# Antibody variants against a Bacillales helix-turn-helix regulator

Our target is a helix-turn-helix transcriptional regulator from Bacillales: MPSHVIYCCIPTWYNLPLDRYLLLRGASELALARGRCRLRYLLKRANMSQAELARRTEYSRQQVSNWVNNREKIPWDAALNISYVLSCHMEELYEIVNV

Our starting antibody Fv, numbered sequentially along each chain, is: VH: QVQLVQSGAEVKKPGSSVKVSCKASGGNFGNYFIHWVRQAPGQGLEWIGRIFPGPGTTNYNQKFKGRATITADKSTSTAYMELSSLRSEDTAVYYCARIDGGKTYQLAYWGQGTLVTVSS VL: QIQLTQSPSSLSASVGDRVTITCSASSSVDDIYWYQQKPGKAPKAWIYYTSNLESGVPSRFSGSGSGTDYTLTISSLQPEDFATYYCQQNSNYLRTFGGGTKVEIK

Predicted structure:
Amino acid sequence: MPSHVIYCCIPTWYNLPLDRYLLLRGASELALARGRCRLRYLLKRANMSQAELARRTEYSRQQVSNWVNNREKIPWDAALNISYVLSCHMEELYEIVNV
Amino acid sequence: QVQLVQSGAEVKKPGSSVKVSCKASGGNFGNYFIHWVRQAPGQGLEWIGRIFPGPGTTNYNQKFKGRATITADKSTSTAYMELSSLRSEDTAVYYCARIDGGKTYQLAYWGQGTLVTVSS
Amino acid sequence: QIQLTQSPSSLSASVGDRVTITCSASSSVDDIYWYQQKPGKAPKAWIYYTSNLESGVPSRFSGSGSGTDYTLTISSLQPEDFATYYCQQNSNYLRTFGGGTKVEIK
Repeated sequence: MPSHVIYCCIPTWYNLPLDRYLLLRGASELALARGRCRLRYLLKRANMSQAELARRTEYSRQQVSNWVNNREKIPWDAALNISYVLSCHMEELYEIVNV
Repeated sequence: QVQLVQSGAEVKKPGSSVKVSCKASGGNFGNYFIHWVRQAPGQGLEWIGRIFPGPGTTNYNQKFKGRATITADKSTSTAYMELSSLRSEDTAVYYCARIDGGKTYQLAYWGQGTLVTVSS
Repeated sequence: QIQLTQSPSSLSASVGDRVTITCSASSSVDDIYWYQQKPGKAPKAWIYYTSNLESGVPSRFSGSGSGTDYTLTISSLQPEDFATYYCQQNSNYLRTFGGGTKVEIK
């Protein structure tokens, strides 16, 4: 099918999948979520230990470790405070992924 | 060196409000919590709440939630604690305090204290 | 939520005496912090992480404990140790203090 509605199945799938796949992926990527925590990188960039971040934000070392190792997600208020300590934007705290 | 200098003593009537200031110097004001702690005459220490002056985020002891308001002005490096609907039981010395950023969670820097007296 | 109970509330002792102050938590805590306060002054940070002395604190002071039971000990009381001592814990962001122990020199 050049009549693109009726025959879009098998032959056009093989020749078009990339473009169509990208469009579907693009729509899926509009449903964004937090991926892996970037605190380990940001701490290294700031030359700051997890213990120092914990003290300045007044969270336990275990809580910061849980965030760094992706055992828990950083709550909103914690993310605000951490971004100020690390001189970064809140969205830098995580890789952004589609769901 | 970090210094915390508080506003002067106040005498207030029941039902009114008081606003105590805490000016910080020698430190990174926006990136450390400023805590408020009070001490009634002859009594122990009682934590009121804190502010992170950078983002303006606050946390309160539930006992004071609804009456205490903690704010900060980054341009003057000054934190404020306002307590409303004052009662005689609110007579106390009010302290601001901050951790030593390089060591522990212990409150290492304290203001000189502000006596607030609530009497009719 | 965690309550800290200090004992005794006050004591009198002679120079040279060994003094022990206890701090009991209503549930297990990770660390206890101690403050010294003299009349008319703000509290001073004294002992952190249960057993570590702050800078300038004399070695006659020591701290110990775990779980719910913690102590501050002065091995040989000196006149300058007249003060009130407070224990403190933090859980999440909430800080709670013990009721204090007033140490008086005879």

Every structure and binding effect here is predicted; none is measured.

## H:Gly102Ser, H:Thr104Gly and H:Gln106Ala

We begin in CDR-H3, writing H: and L: for the antibody's heavy and light chains and leaving target residues unprefixed. H:Gly102 and H:Thr104 only graze Arg55, and H:Gln106 has no steady partner.

Binding-wise, this candidate is predicted to be about unchanged, so we keep the starting design. The H:Gly101 backbone gains a hydrogen bond to Arg55 while H:Tyr105 loses its packing against Tyr59, perhaps an even trade.

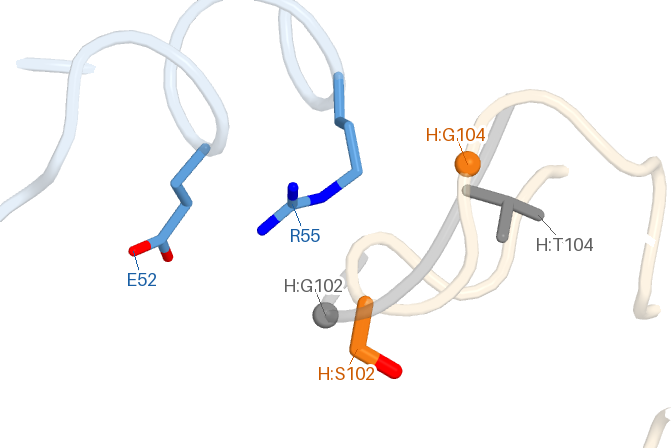
H:Gly102Ser and H:Thr104Gly near Glu52 and Arg55, with old side chains gray, new ones orange and target residues blue. Only one of the repeated predictions is pictured each time, with dashes for its possible hydrogen bonds; the description keeps to bonds found in a majority of the models.

## H:Ile99His and L:Asn90Phe

H:Ile99 brushes Arg55, Arg56 and Glu58, while L:Asn90 makes no lasting contact.

In the model, this variant engages the target far more strongly than the best design so far, and we carry both replacements forward. The histidine hydrogen-bonds to the Arg55 backbone and lies against Glu58, and the phenylalanine covers Glu58 and Tyr59. Together they probably enclose the glutamate more snugly.

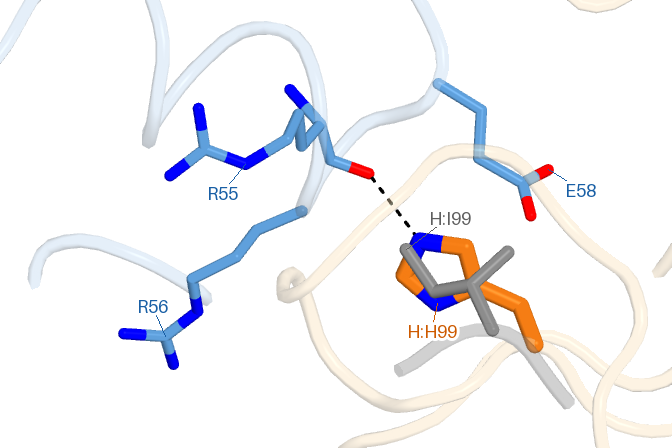
H:Ile99His beside Arg55, Arg56 and Glu58.

## H:His99Ile and H:Gly102Ser

H:His99 holds the Arg55 backbone and touches Glu58. H:Gly102 now bonds to Arg55 through its own backbone.

The prediction classes this mutant as strongly affinity-reducing. Serine keeps the glycine's bond, but isoleucine, though still against Glu58, cannot supply the histidine's. Since the serine appeared in a neutral candidate, losing histidine is the likelier cause.

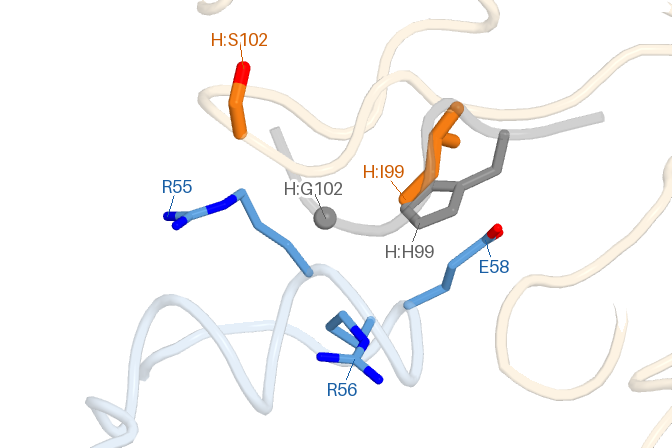
H:His99Ile and H:Gly102Ser with Arg55, Arg56 and Glu58.

## H:Tyr105His and L:Phe90Asn

H:Tyr105 lies across Ala54, Arg55, Glu58 and Tyr59 and hydrogen-bonds to the Tyr59 backbone. L:Phe90 also meets Glu58 and Tyr59.

The expected effect is that binding gets much weaker. No reliable bound structure emerges, so we can only suspect that smaller, polar side chains cover this patch poorly.

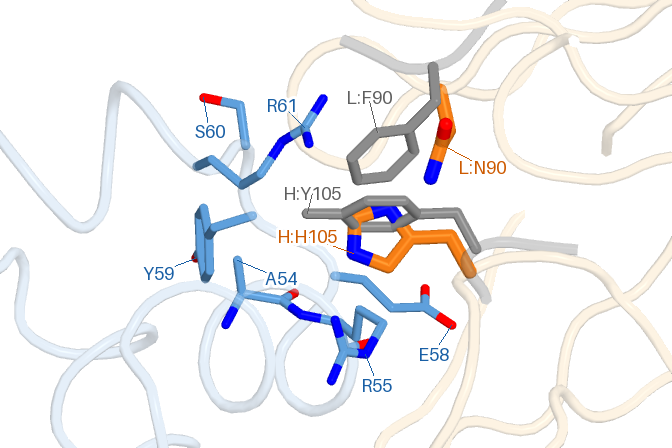
H:Tyr105His and L:Phe90Asn around Ala54, Arg55, Glu58 and Tyr59.

## H:Asn31Asp and H:Thr104Ser

H:Asn31, in CDR-H1, has no consistent partner, and H:Thr104 just reaches Arg55.

The computed verdict is beneficial, and this becomes the best design so far. H:Asp31 and the H:Gly30 backbone both hydrogen-bond to Tyr84, while the serine stays peripheral. A carboxylate is a good acceptor for a tyrosine hydroxyl, which may explain the gain, though neither replacement is tested alone.

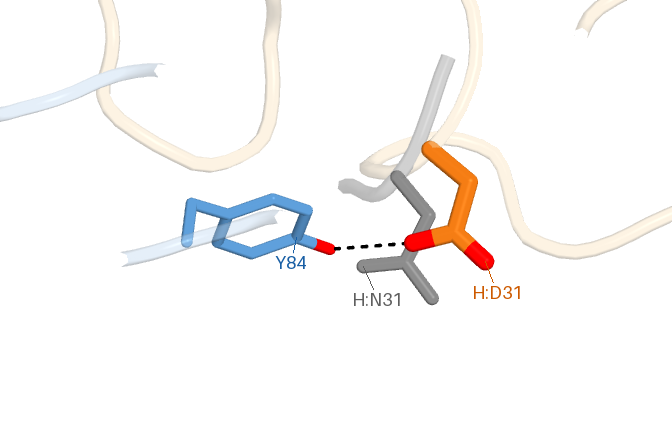
H:Asn31Asp next to Tyr84.

## H:Gly54Asn, H:Ser104Trp and L:Asp31Glu

These positions make only glancing contacts: H:Gly54 with Tyr84, H:Ser104 with Arg55, and L:Asp31 with Arg61.

All told, the variant is predicted to bind far more weakly. Asparagine settles against Tyr84, tryptophan meets Arg55 and Arg61, and glutamate finds no partner. Tyr84 loses its hydrogen bonds to CDR-H1, which may outweigh the added packing.

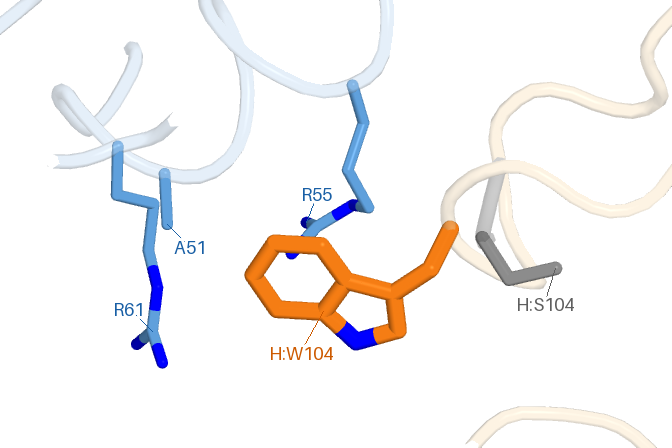
H:Ser104Trp with Ala51, Arg55 and Arg61.

## H:Phe52His and H:Pro55Ala

Now consider where CDR-H2 meets a target helix. H:Phe52 rests on Asn81, Tyr84 and Val85, and H:Pro55 on Leu80, Asn81 and Tyr84.

Binding-wise, the candidate is modelled as severely impaired. Its placement is uncertain, but both replacements remove nonpolar surface that this helix probably needs.

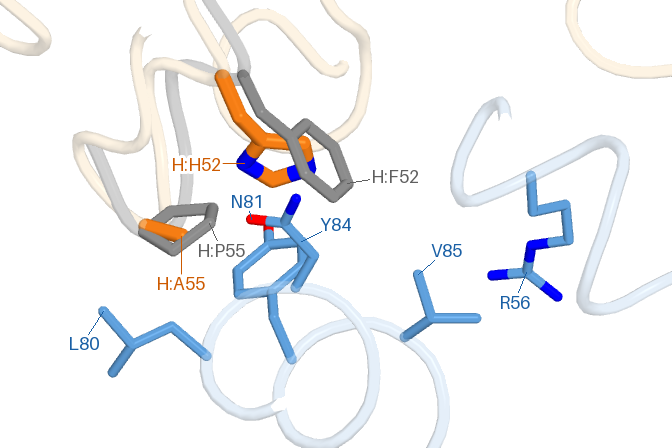
H:Phe52His and H:Pro55Ala laid onto the earlier design's pose, near Leu80, Asn81, Tyr84 and Val85.

## H:Phe33Tyr, H:His35Asp and H:Pro55Arg

H:Phe33 sits against Thr57 and Glu58, H:His35 hydrogen-bonds to Glu58, and H:Pro55 touches Leu80, Asn81 and Tyr84.

This variant is predicted to engage the target far less strongly than the best design so far. We have no trustworthy structure, but aspartate could repel Glu58, and arginine could crowd the helix.

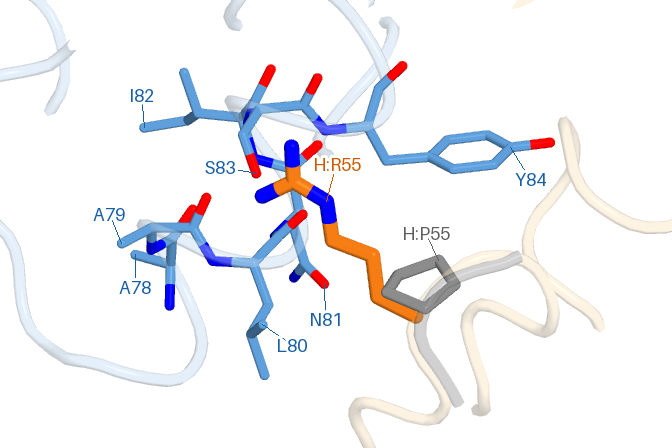
H:Pro55Arg laid onto the earlier design's pose, beside Leu80, Asn81 and Tyr84.

## H:Thr57Glu, H:Gly102Ala and H:Tyr105Ala

H:Thr57 contacts Asp77 and Leu80 and hydrogen-bonds to Asn81. The H:Gly102 backbone holds Arg55, and H:Tyr105 spans Ala54, Arg55, Glu58 and Tyr59.

The computed classification is strongly affinity-reducing, with no dependable geometry. Plausibly, glutamate brings unwelcome charge near Asp77 while alanine leaves the tyrosine's patch bare.

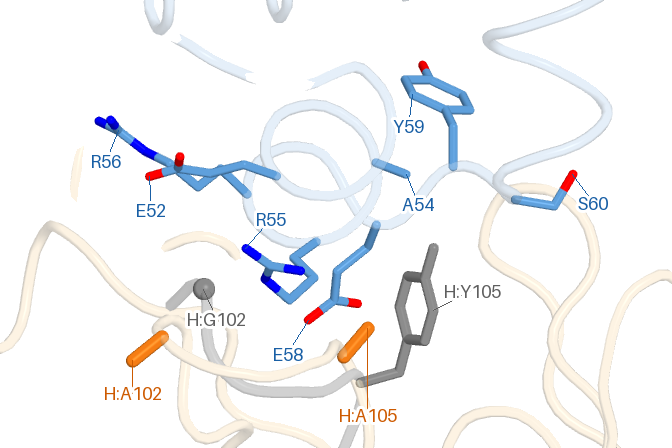
H:Tyr105Ala and H:Gly102Ala near Ala54, Arg55, Glu58 and Tyr59.

## H:Gly54Leu and H:Gly101Ala

Here we replace two glycines, H:Gly54 at the edge of Tyr84 and H:Gly101 at the edge of Arg56.

The predicted effect is much weaker binding. Leucine presses on Tyr84, and alanine meets Arg56 and bonds to Arg55 through its backbone. Again a side chain at H:54 coincides with losing the CDR-H1 bonds to Tyr84, suggesting that space here is tight.

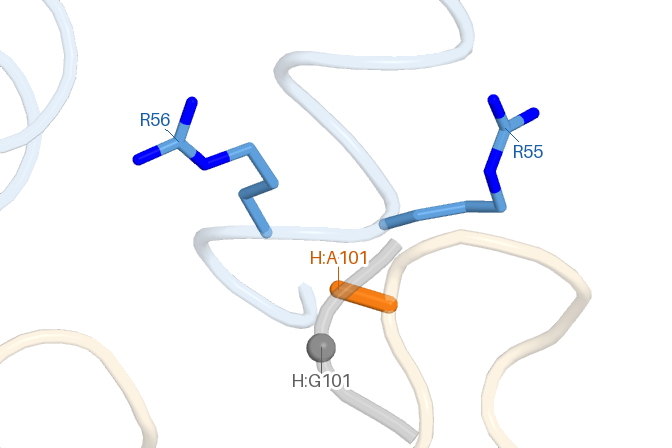
H:Gly101Ala beside Arg55 and Arg56.

## H:Gly54Tyr and L:Phe90Leu

H:Gly54 skims Tyr84, while L:Phe90 leans on Glu58 and Tyr59.

The modelled verdict is heavily detrimental, and the complex cannot be placed with confidence. Crowding near Tyr84 and losing the light-chain ring could each contribute.

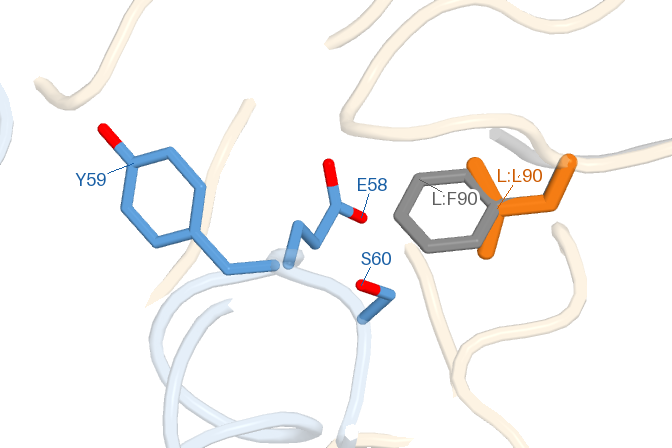
L:Phe90Leu laid onto the earlier design's pose, with Glu58, Tyr59 and Ser60.

## H:Phe33Tyr and H:Ser104Trp

H:Phe33 contacts Thr57 and Glu58, and H:Ser104 hardly reaches Arg55.

All told, this candidate is expected to bind far more weakly. Yet tyrosine adds hydrogen bonds to Asn81 and the Thr57 backbone, tryptophan stays marginal, and only the H:Gly30 bond to Tyr84 disappears. The contacts do not explain so large a drop.

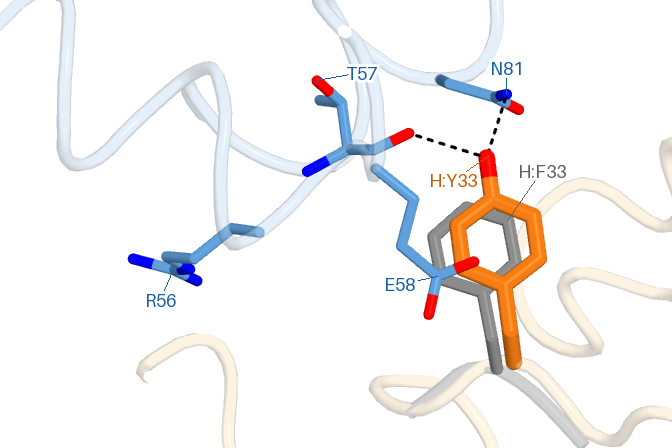
H:Phe33Tyr among Arg56, Thr57, Glu58 and Asn81.

## H:Gly54Ala, H:Gly101Pro and H:Tyr105Leu

The glycines lightly touch Tyr84 and Arg56 respectively, while H:Tyr105 covers Ala54, Arg55, Glu58 and Tyr59.

Binding-wise, the prediction is a badly impaired variant. Alanine and proline pack more closely, but leucine reaches only Arg55 and Glu58 and has no hydroxyl for the Tyr59 backbone. H:Gly30 and H:Gly102 also lose their backbone bonds, perhaps because the loops shift.

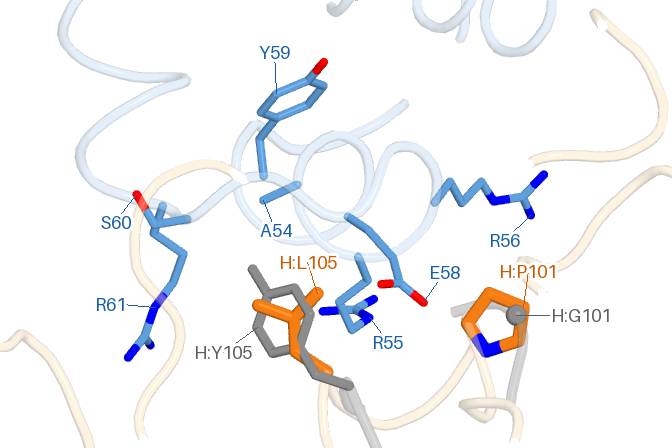
H:Tyr105Leu and H:Gly101Pro near Arg55, Arg56, Glu58 and Tyr59.

## H:Pro55Ile and H:Tyr105Asp

H:Pro55 lies against Leu80, Asn81 and Tyr84, and H:Tyr105 bridges from Ala54 and Arg55 to Glu58 and Tyr59.

As modelled, this variant engages the target much less strongly than the best design so far. Isoleucine keeps the proline's partners, but aspartate merely grazes Arg55, and the salt bridge from H:Arg50 to Glu58 is gone. A short acid probably cannot stand in for a ring beside Glu58.

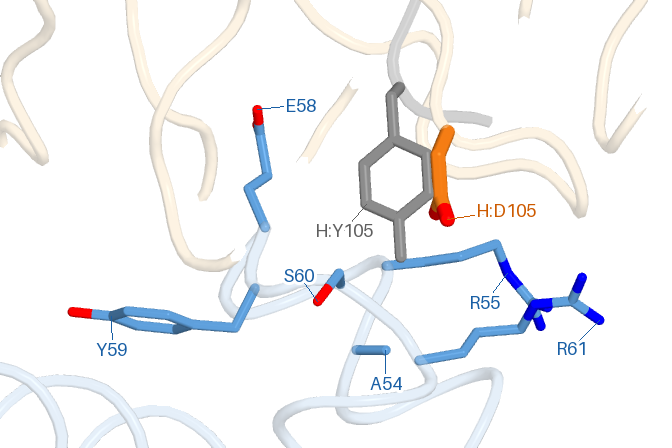
H:Tyr105Asp with Ala54, Arg55, Glu58 and Tyr59.

## H:His99Asp and L:Arg95Lys

Both residues meet Glu58, H:His99 by packing and L:Arg95 through a salt bridge.

The predicted class is sharply affinity-reducing. Aspartate puts negative charge beside Glu58, lysine fails to keep the salt bridge, and L:Phe90 loses Glu58 and Tyr59. The pocket seems to lose its electrostatic match.

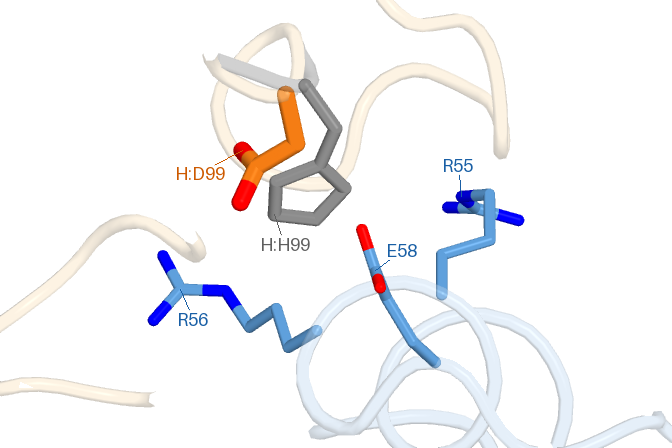
H:His99Asp near Arg55, Arg56 and Glu58.

## H:Phe33Thr, H:Gly102Ser and L:Tyr49Val

H:Phe33 rests on Thr57 and Glu58, the H:Gly102 backbone bonds to Arg55, and L:Tyr49 brushes that same arginine.

The expected effect is that binding gets stronger, so we keep all three. Threonine hydrogen-bonds to Glu58, serine adds packing against Glu52 and Arg56, and valine makes no steady contact. The L:Tyr93 backbone also pairs with that of Glu58. Better hydrogen bonding around the glutamate may help, but the credit belongs to the combination.

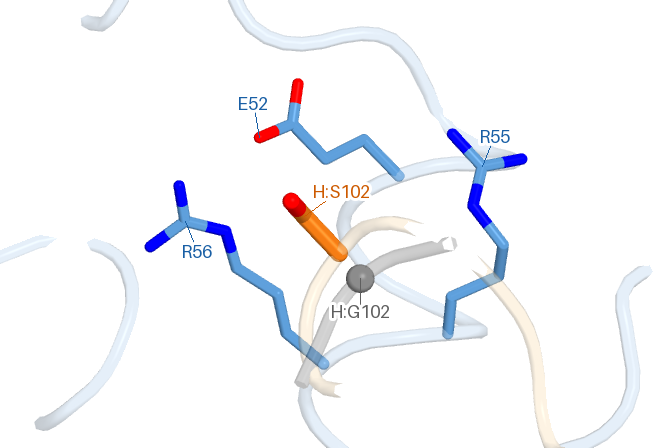
H:Gly102Ser with Glu52, Arg55 and Arg56.

## What this target wants

The best design overall carries H:Asn31Asp, H:Phe33Thr, H:Ile99His, H:Gly102Ser, H:Thr104Ser, L:Tyr49Val and L:Asn90Phe. It is predicted to bind far better than the start, with a confidently modelled interface.

Its sequence is: VH: QVQLVQSGAEVKKPGSSVKVSCKASGGNFGDYTIHWVRQAPGQGLEWIGRIFPGPGTTNYNQKFKGRATITADKSTSTAYMELSSLRSEDTAVYYCARHDGSKSYQLAYWGQGTLVTVSS VL: QIQLTQSPSSLSASVGDRVTITCSASSSVDDIYWYQQKPGKAPKAWIYVTSNLESGVPSRFSGSGSGTDYTLTISSLQPEDFATYYCQQFSNYLRTFGGGTKVEIK

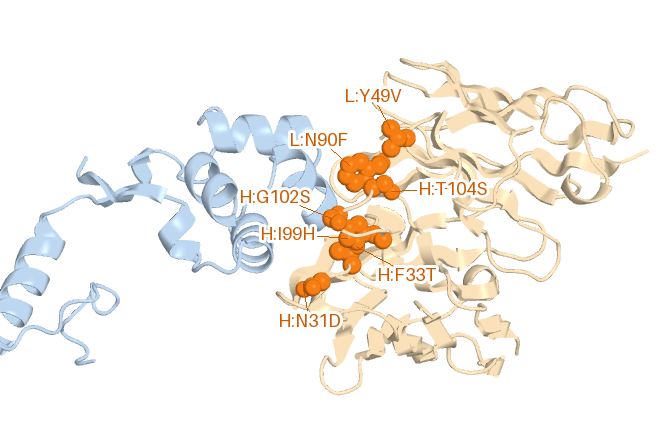
The final complex, with the target pale blue, the binder pale orange and side chains that differ from the start as orange spheres.

Above all, the predictions favor surrounding the target's loop residue Glu58 with positive charge and hydrogen bonds. H:Arg50 and L:Arg95 supply salt bridges, H:Thr33 and H:His35 supply polar partners, and H:His99 packs alongside while holding the Arg55 backbone. Aromatic H:Tyr105 and L:Phe90 cover Glu58 and Tyr59, with L:Asn92 and L:Tyr93 extending the hold on this loop and small H:Ser102 meeting the preceding helix.

Along the helix bearing Leu80, Asn81 and Tyr84, they favor nonpolar H:Phe52 and H:Pro55, with hydrogen bonds from H:Thr57 to Asn81 and from H:Asp31 to Tyr84.

They disfavor acids near Glu58, smaller residues at H:105 or L:90, replacing H:Gly54 or H:Gly101, tyrosine at H:33 and tryptophan at H:104, although each warning comes from combined replacements. Extra contacts alone do not ensure better predicted binding, especially when existing hydrogen bonds are lost.